The starting design is a 91-residue minibinder that lays two helices against its target, an EthD protein from Hyphomicrobiales. The structures and binding effects described here are all predictions drawn from computer models, not measurements.

Target sequence: MIVRMAFFRGTIHPGHEQAFEAFVLERLKPMWLRFPGLRDLSIQFERARDDGAPPIPLVLSMRFDDWGALQHALADPIRMESRAVTAELLTLFDGKVEHHVFEA

Starting design: NSWLTPEEQLEQEEREAEQEVQQYKDQLRRADSIIAELQQENASGGKISGEEYMENMYIIQVLRRLKPVLRRQLRAAKARLAAVRALLAMF

In silico complex, binder last:
Amino acid sequence: MIVRMAFFRGTIHPGHEQAFEAFVLERLKPMWLRFPGLRDLSIQFERARDDGAPPIPLVLSMRFDDWGALQHALADPIRMESRAVTAELLTLFDGKVEHHVFEA
Amino acid sequence: NSWLTPEEQLEQEEREAEQEVQQYKDQLRRADSIIAELQQENASGGKISGEEYMENMYIIQVLRRLKPVLRRQLRAAKARLAAVRALLAMF
């Protein structure tokens, strides 16, 4: 079982947290749900962190059956389309998106 | 707590318009920073694949098309701010 996680490490522009979260849920979530072979989607907004921990206002998790299913999903046009919409979101955000793939 | 004077309503509108102006300025600056970062990645001397290069070019194009929209929104927010300030000067 393979889980691909995206970590949005940085800060949302002050006063625009609601707009950021609405954009994710209204624009990106419907696109992410269209990834072929997707078994589960998790969208989590940070509520708290340890003192000194870098802020991560959003974590996105996608679960697939195996590595081949993940590679098939990443080759689909929806992946590129969602990446372009994410670039619009990043205009509200100072930071980086880092991807990690976990085996469960 | 739910009652605002006309002056207090305008002061709230002024703060909201100021925040909108700043948001659109920040988004434009951020779009330019992302474009520059992707252009630098594409100029890395073959360290990225042709597919990655083309994906970066597509995203750059999306952001370039977004900038005129943000500029129009910024102009509108500046106009709203100017109108509110003109009304506030009457108090």

On binder helix 1, Gln23, Gln27, Arg30 and Ile34 meet target His16 and the stretch from Leu90 to Gly95, while Glu37 pairs with target Lys96. On binder helix 2, Glu55, Tyr58, Ile59, Leu63 and Leu66 follow the target helix from Met80 to Glu88. Every swap is made in the binder, and each variant is compared with the parent sequence, meaning the best design so far.

Do p.Gln23Ser, p.Tyr58Phe and p.Leu66Ala together weaken binding? Gln23 hydrogen-bonds to target His16 and touches Leu92, Tyr58 rests on target Met80 and Ala84, and Leu66 on target Glu88. Yes, predicted binding is far weaker, and the parent stays. No reliable placement emerges. Trimming three interface side chains may remove too much contact, though none can be blamed individually.

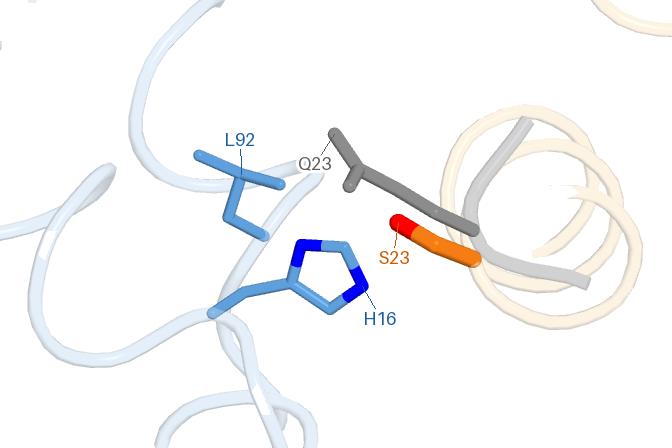
The p.Gln23Ser swap beside target His16 and Leu92, with the old side chain gray, the new one orange and target residues blue. The close-ups each come from a single predicted structure, whose polar contacts are dashed; only those that persist from model to model count as bonds in the text.

How would you describe the impact of p.Glu55His? Glu55 lies against target Met80 and forms a salt bridge with Arg83. Negative, the prediction says, so the swap is dropped. Histidine keeps Met80 but loses Arg83. Despite gains on helix 1, binder Tyr58 and Ile59 leave Met80 and Leu66 leaves Glu88, suggesting that the ring unsettles helix 2.

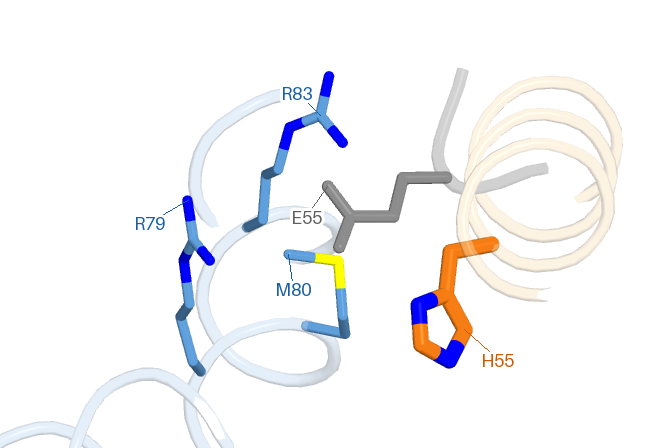
The p.Glu55His swap with target Arg79, Met80 and Arg83.

Is combining p.Arg30Lys, p.Tyr58Ile and p.Leu66Lys harmful or helpful? Arg30 touches target Thr91 and hydrogen-bonds to the backbone of Leu90, Phe93 and Gly95, while Tyr58 covers target Met80 and Ala84, and Leu66 meets Glu88. Very harmful in the model, and the parent stands. The lysines gain salt bridges to target Asp94 and Glu88, but Lys30 keeps only the Phe93 backbone bond, Ile58 misses Ala84, and binder Gln27 loses its bond to Thr91. New charge pairs apparently cannot offset these losses.

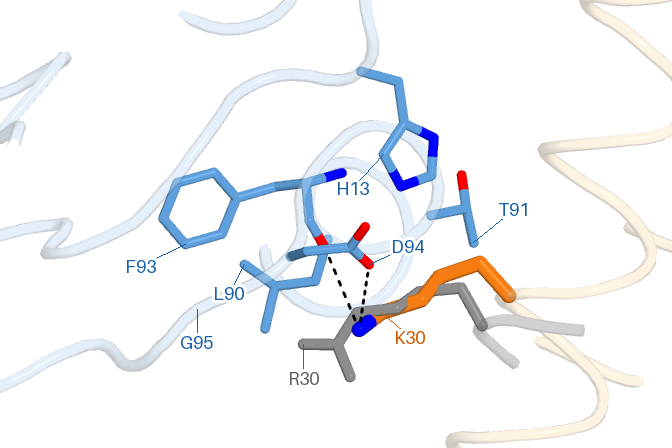
The p.Arg30Lys swap with target Leu90, Thr91, Phe93, Asp94 and Gly95.

Does binding rise after p.Arg30Glu, p.Glu55Gln and p.Ile59Ala? Arg30 bonds to the target backbone, Glu55 pairs with target Arg83, and both Glu55 and Ile59 touch Met80. No, predicted binding falls steeply, and the variant is discarded. Its position on the target is uncertain. One plausible contributor is glutamate at 30, which cannot donate hydrogen bonds to backbone carbonyls and may repel target Asp94.

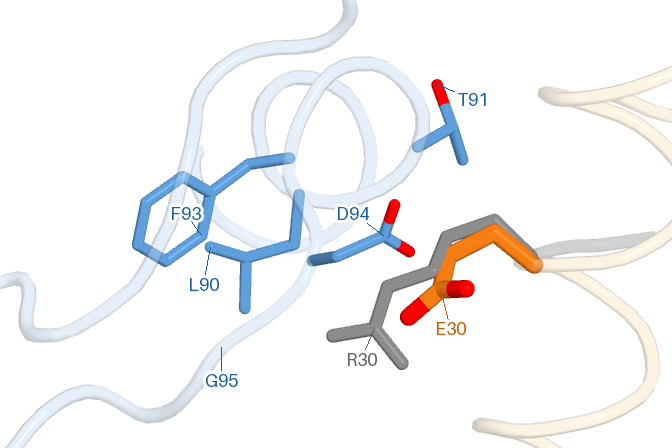
The p.Arg30Glu swap, overlaid on the parent's pose, with target Leu90, Phe93, Asp94 and Gly95.

Is p.Leu63Val worth pursuing? Leu63 sits against target Ala87. Not for binding, which is computed to be about the same, so leucine stays. The shorter valine only grazes Ala87, suggesting that this contact contributes little.

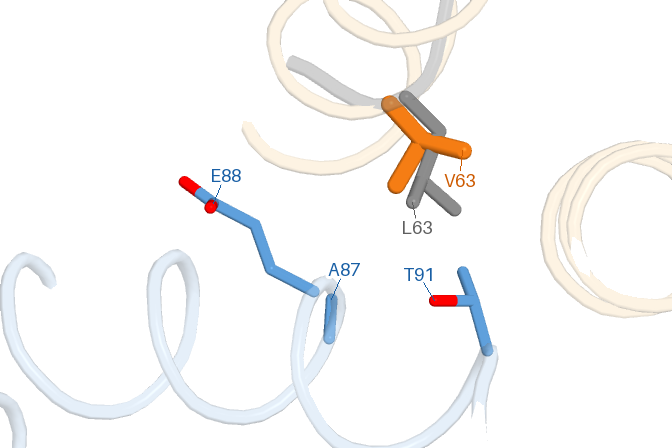
The p.Leu63Val swap with target Ala87, Glu88 and Thr91.

Does p.Glu51Gln weaken binding? Glu51, on helix 2, has no persistent contact with the target. No, it strengthens predicted binding, and this variant becomes the parent. Gln51 makes no lasting contact either. Binder Arg30 now touches target Phe93 but loses its Gly95 bond, and Ile59 leaves Met80. Removing a negative charge may help indirectly, but the contacts do not explain the gain.

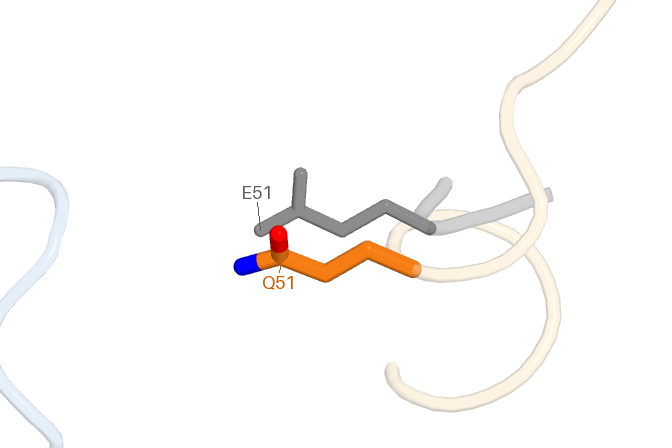
The p.Glu51Gln swap, with no target residue close enough to draw.

What is the impact of p.Thr5Ser, p.Pro6Glu and p.Gln51Glu? Thr5 is in a loop, Pro6 begins helix 1, and like Gln51 they lack steady target contacts. Negative, according to the model, so the parent is kept. The new residues make no steady contacts either. Undoing the earlier gain at 51 could account for this, although the other swaps may contribute.

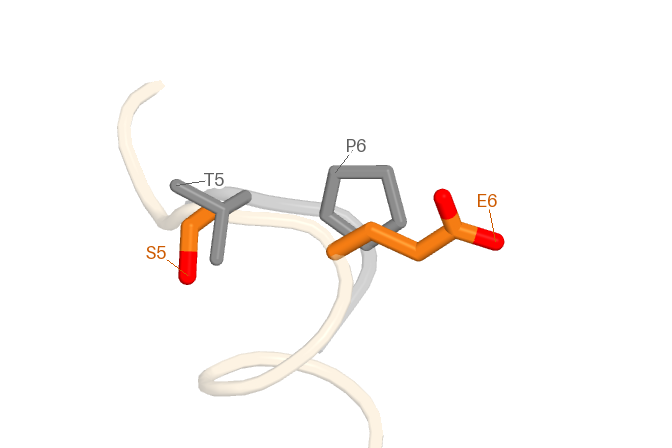
The p.Thr5Ser and p.Pro6Glu swaps, with the parent overlaid on the new pose and no target residue close enough to draw.

Are p.Gln23Phe, p.Asp26Glu and p.Leu38Ala harmful or helpful? In this parent, Gln23 hydrogen-bonds to target His13 and His16, Asp26 brushes target His13 and Thr91, and Leu38 has no regular partner. They are predicted to be severely harmful and are left behind. The model cannot settle on a binding arrangement. Phenylalanine cannot make glutamine's hydrogen bonds, which is one possible cause.

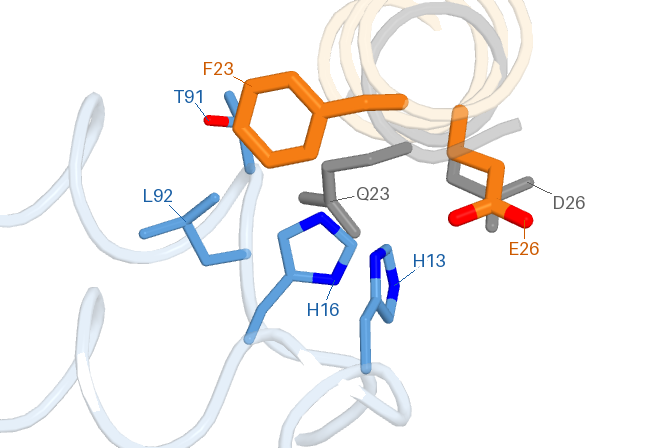
The p.Gln23Phe and p.Asp26Glu swaps with target His13, His16, Thr91 and Leu92.

Does binding rise with p.Gln19Tyr, p.Ile34Ser and p.Ile59Phe? Gln19 skims the target loop from Pro14 to His16, Ile34 leans on target Leu90, and Ile59 now lies against target Arg83 and Ala84. No, computed binding drops sharply, and the parent remains. No dependable complex appears. Serine may give up a hydrophobic contact while the new rings crowd the interface, but these effects cannot be separated.

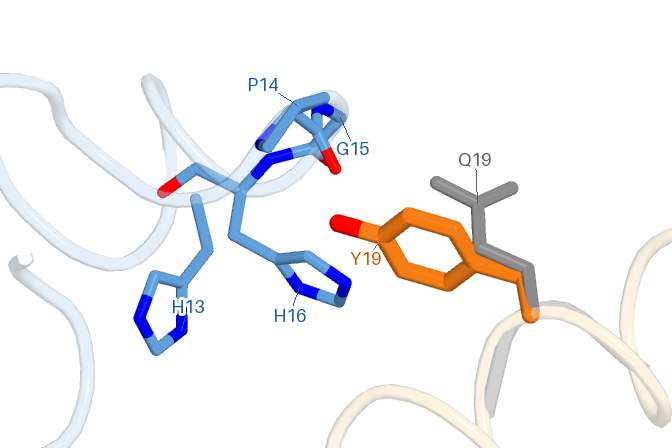
The p.Gln19Tyr swap, overlaid on the parent's pose, with target His13, Pro14, Gly15 and His16.

Is p.Glu55Met worth pursuing? Glu55 still touches target Met80 and pairs with Arg83. Not for binding, which is predicted to change little, so glutamate stays. Methionine lies against both residues without a salt bridge. That charge pair therefore seems replaceable by a flexible chain that keeps contact with Arg83, as histidine did not.

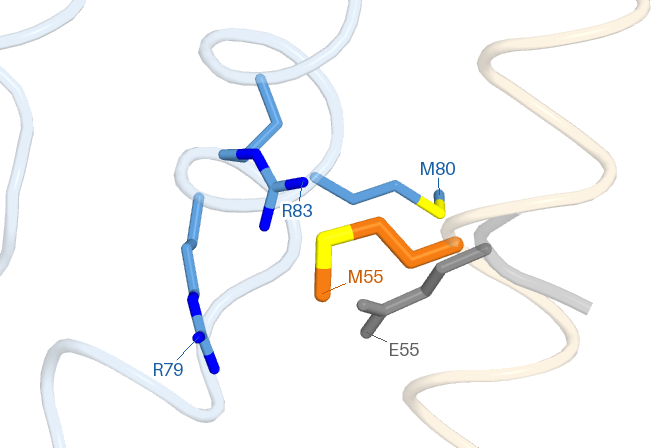
The p.Glu55Met swap with target Arg79, Met80 and Arg83.

Do p.Gln19Thr, p.Glu55Leu and p.Tyr58His make a weaker binder? Gln19 skims the target's His16 loop, Glu55 engages target Met80 and Arg83, and Tyr58 covers Met80 and Ala84. Yes, weaker by prediction, and the swaps are not kept. Thr19 loses the loop, His58 loses Ala84, and binder Leu66 leaves target Glu88. Leu55 keeps the same partners as methionine did, so the smaller ring at 58 is a reasonable, unproven suspect.

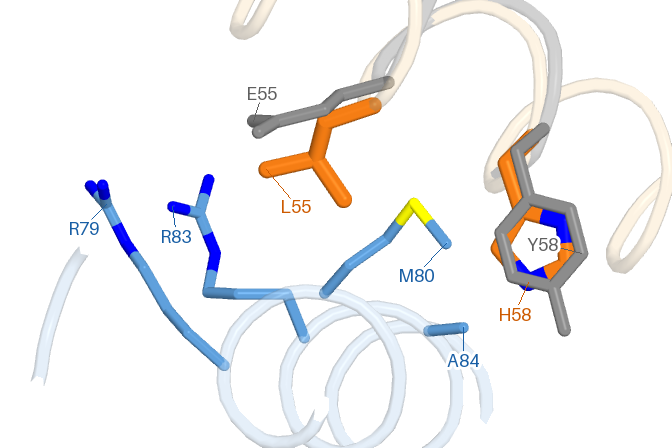
The p.Glu55Leu and p.Tyr58His swaps with target Met80, Arg83 and Ala84.

How would you describe the effect of p.Gln19Met, p.Asp26Leu and p.Arg30Leu? Gln19 and Asp26 touch the target only lightly, while Arg30 bonds to the backbone of target Leu90 and Phe93 and pairs with Asp94. Strongly negative in the prediction, leaving the parent in place. The binder finds no convincing position. Leucine offers neither hydrogen bonds nor charge, so losing Arg30 probably contributes.

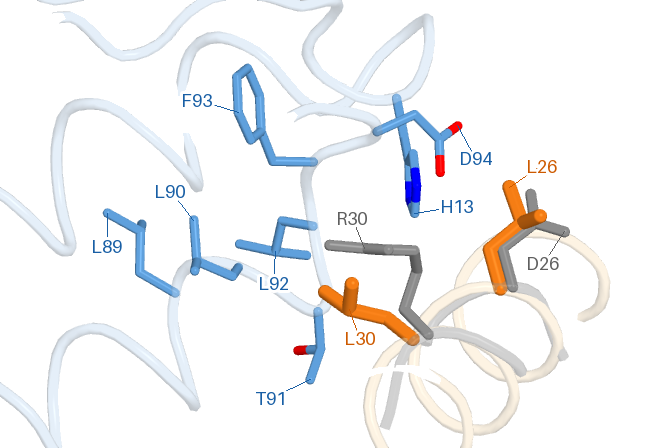
The p.Arg30Leu and p.Asp26Leu swaps, overlaid on the parent's pose, with target His13, Leu90, Phe93 and Asp94.

Do p.Arg30Lys, p.Ala31Arg and p.Ile34Asn harm or help the complex? Arg30 holds the target backbone and Asp94, Ala31 grazes target Thr91, and Ile34 meets Leu90. They do great harm to modelled binding and are set aside. The placement is again unreliable. Lysine preserves the charge but lacks arginine's broad hydrogen-bonding head, and the other swaps may spoil the fit around Leu90 and Thr91.

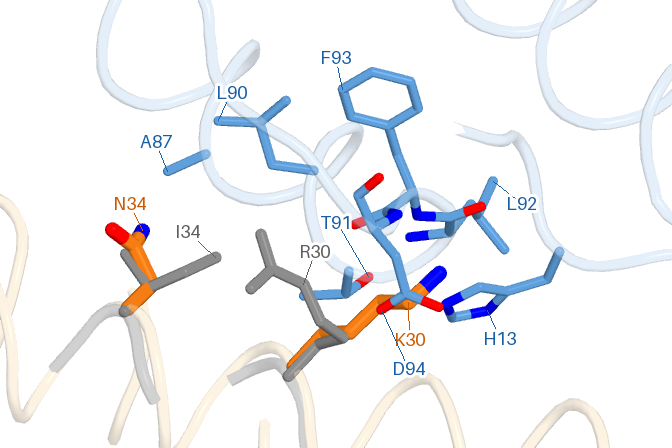
The p.Arg30Lys and p.Ile34Asn swaps, overlaid on the parent's pose, with target Leu90, Thr91, Phe93 and Asp94.

Does binding rise after p.Asp26Asn, p.Ser33Glu and p.Gln73Lys? Asp26 brushes target His13 and Thr91, while Ser33 on helix 1 and Gln73 on helix 2 have no steady partners. Yes, predicted binding rises, and all three swaps enter the parent. Asn26 keeps the light contacts, Lys73 makes none, Glu33 sits near the like-charged target Asp94, and binder Gln23 loses its bond to His16. These contacts leave the improvement unexplained.

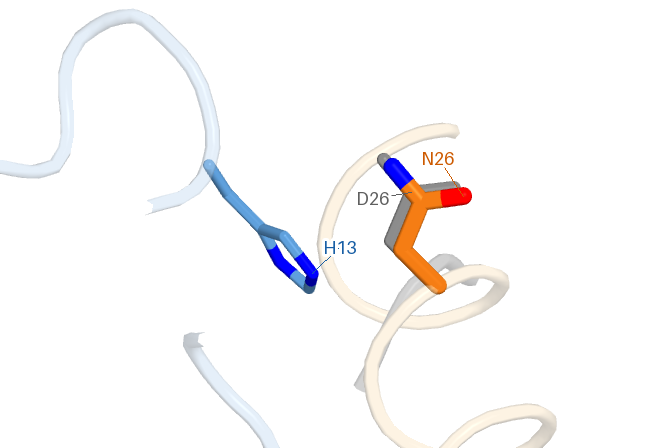
The p.Asp26Asn swap beside target His13.

Is p.Arg71Lys worth pursuing? Arg71, on helix 2, makes no lasting target contact. Not for binding, which is expected to stay about level, so arginine remains. Lysine also stays clear of the target and preserves the charge, probably leaving the interface undisturbed.

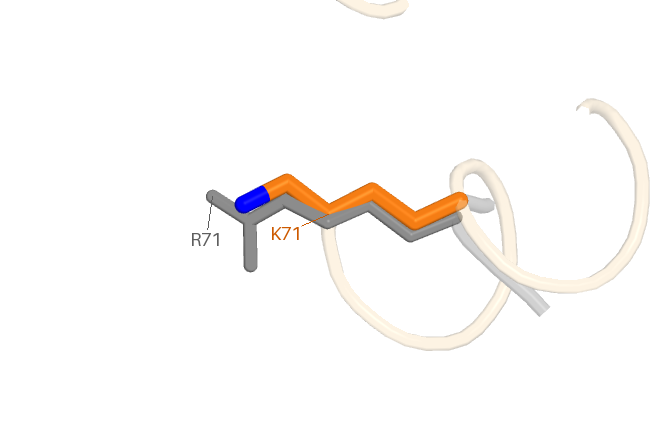
The p.Arg71Lys swap, with no target residue close enough to draw.

Do p.Leu38His, p.Met57Leu and p.Pro68Val weaken binding? Leu38, on helix 1, now just reaches target Arg83, while Met57 and Pro68 on helix 2 have no steady target contacts. No, computed binding is stronger, and this becomes the parent. His38 hydrogen-bonds to Arg83, and binder Gln51 gains a bond to the backbone of target Leu74. Leu57 and Val68 stay off the interface, though replacing proline may steady the helix. The credit belongs to the group.

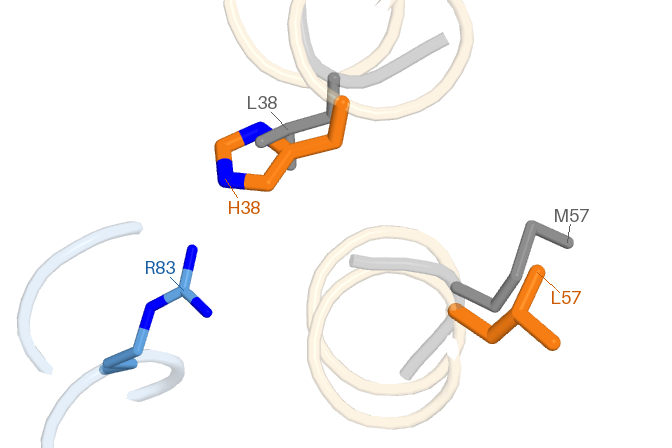
The p.Leu38His and p.Met57Leu swaps with target Arg83.

What is the impact of p.Ile59Val? Ile59 rests against target Arg83 and Ala84. Negligible, by prediction, so isoleucine stays. Valine keeps both contacts, suggesting that the extra carbon adds little.

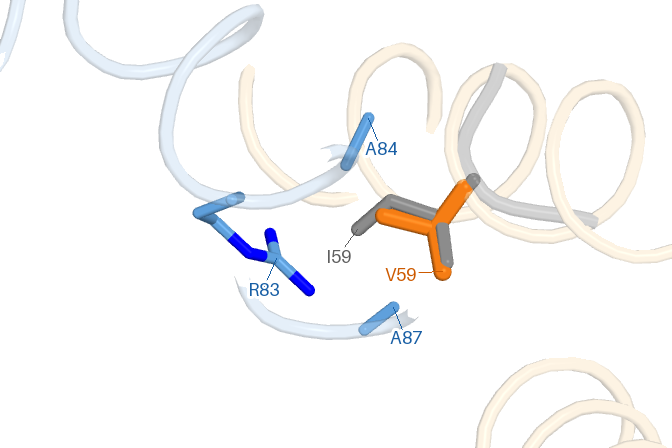
The p.Ile59Val swap with target Arg83, Ala84 and Ala87.

The best design carries p.Asp26Asn, p.Ser33Glu, p.Leu38His, p.Glu51Gln, p.Met57Leu, p.Pro68Val and p.Gln73Lys. Its predicted binding is far better than the starting design's, and its interface is modelled with confidence.

Final design: NSWLTPEEQLEQEEREAEQEVQQYKNQLRRADEIIAEHQQENASGGKISGQEYMENLYIIQVLRRLKVVLRRKLRAAKARLAAVRALLAMF

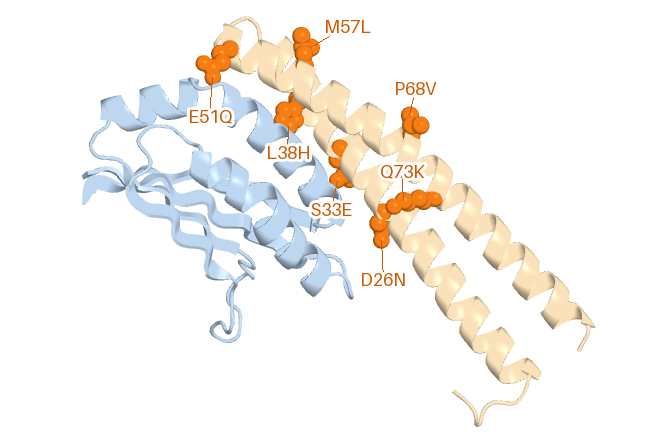
The whole final complex, with the target pale blue, the binder pale orange and side chains that differ from the start shown as orange spheres.

On binder helix 1, the predictions favor Arg30 bonding to the backbone of target Leu90 and Phe93 and, alongside Arg29, pairing with Asp94. They also favor polar Gln23 at target His13 and His16, Gln27 against Thr91 and Leu92, and hydrophobic Ile34 against Leu90. Every variant replacing binder residue 23, 30 or 34 fares far worse, though always with other swaps present.

Along the target helix, the favored binder has a large ring, Tyr58, spanning target Met80, Glu81 and Ala84, with aliphatic residues at 59, 62, 63 and 66 covering Arg83 to Glu88. Valine is tolerated at 59 or 63. Target Arg83 takes polar partners in binder His38, Glu55 and Asn56, although methionine serves about as well at 55. Glutamine is preferred to glutamate at 51. The predictions argue against histidine at 55, against shrinking several interface side chains at once, and against trading backbone hydrogen bonds and close packing for new salt bridges.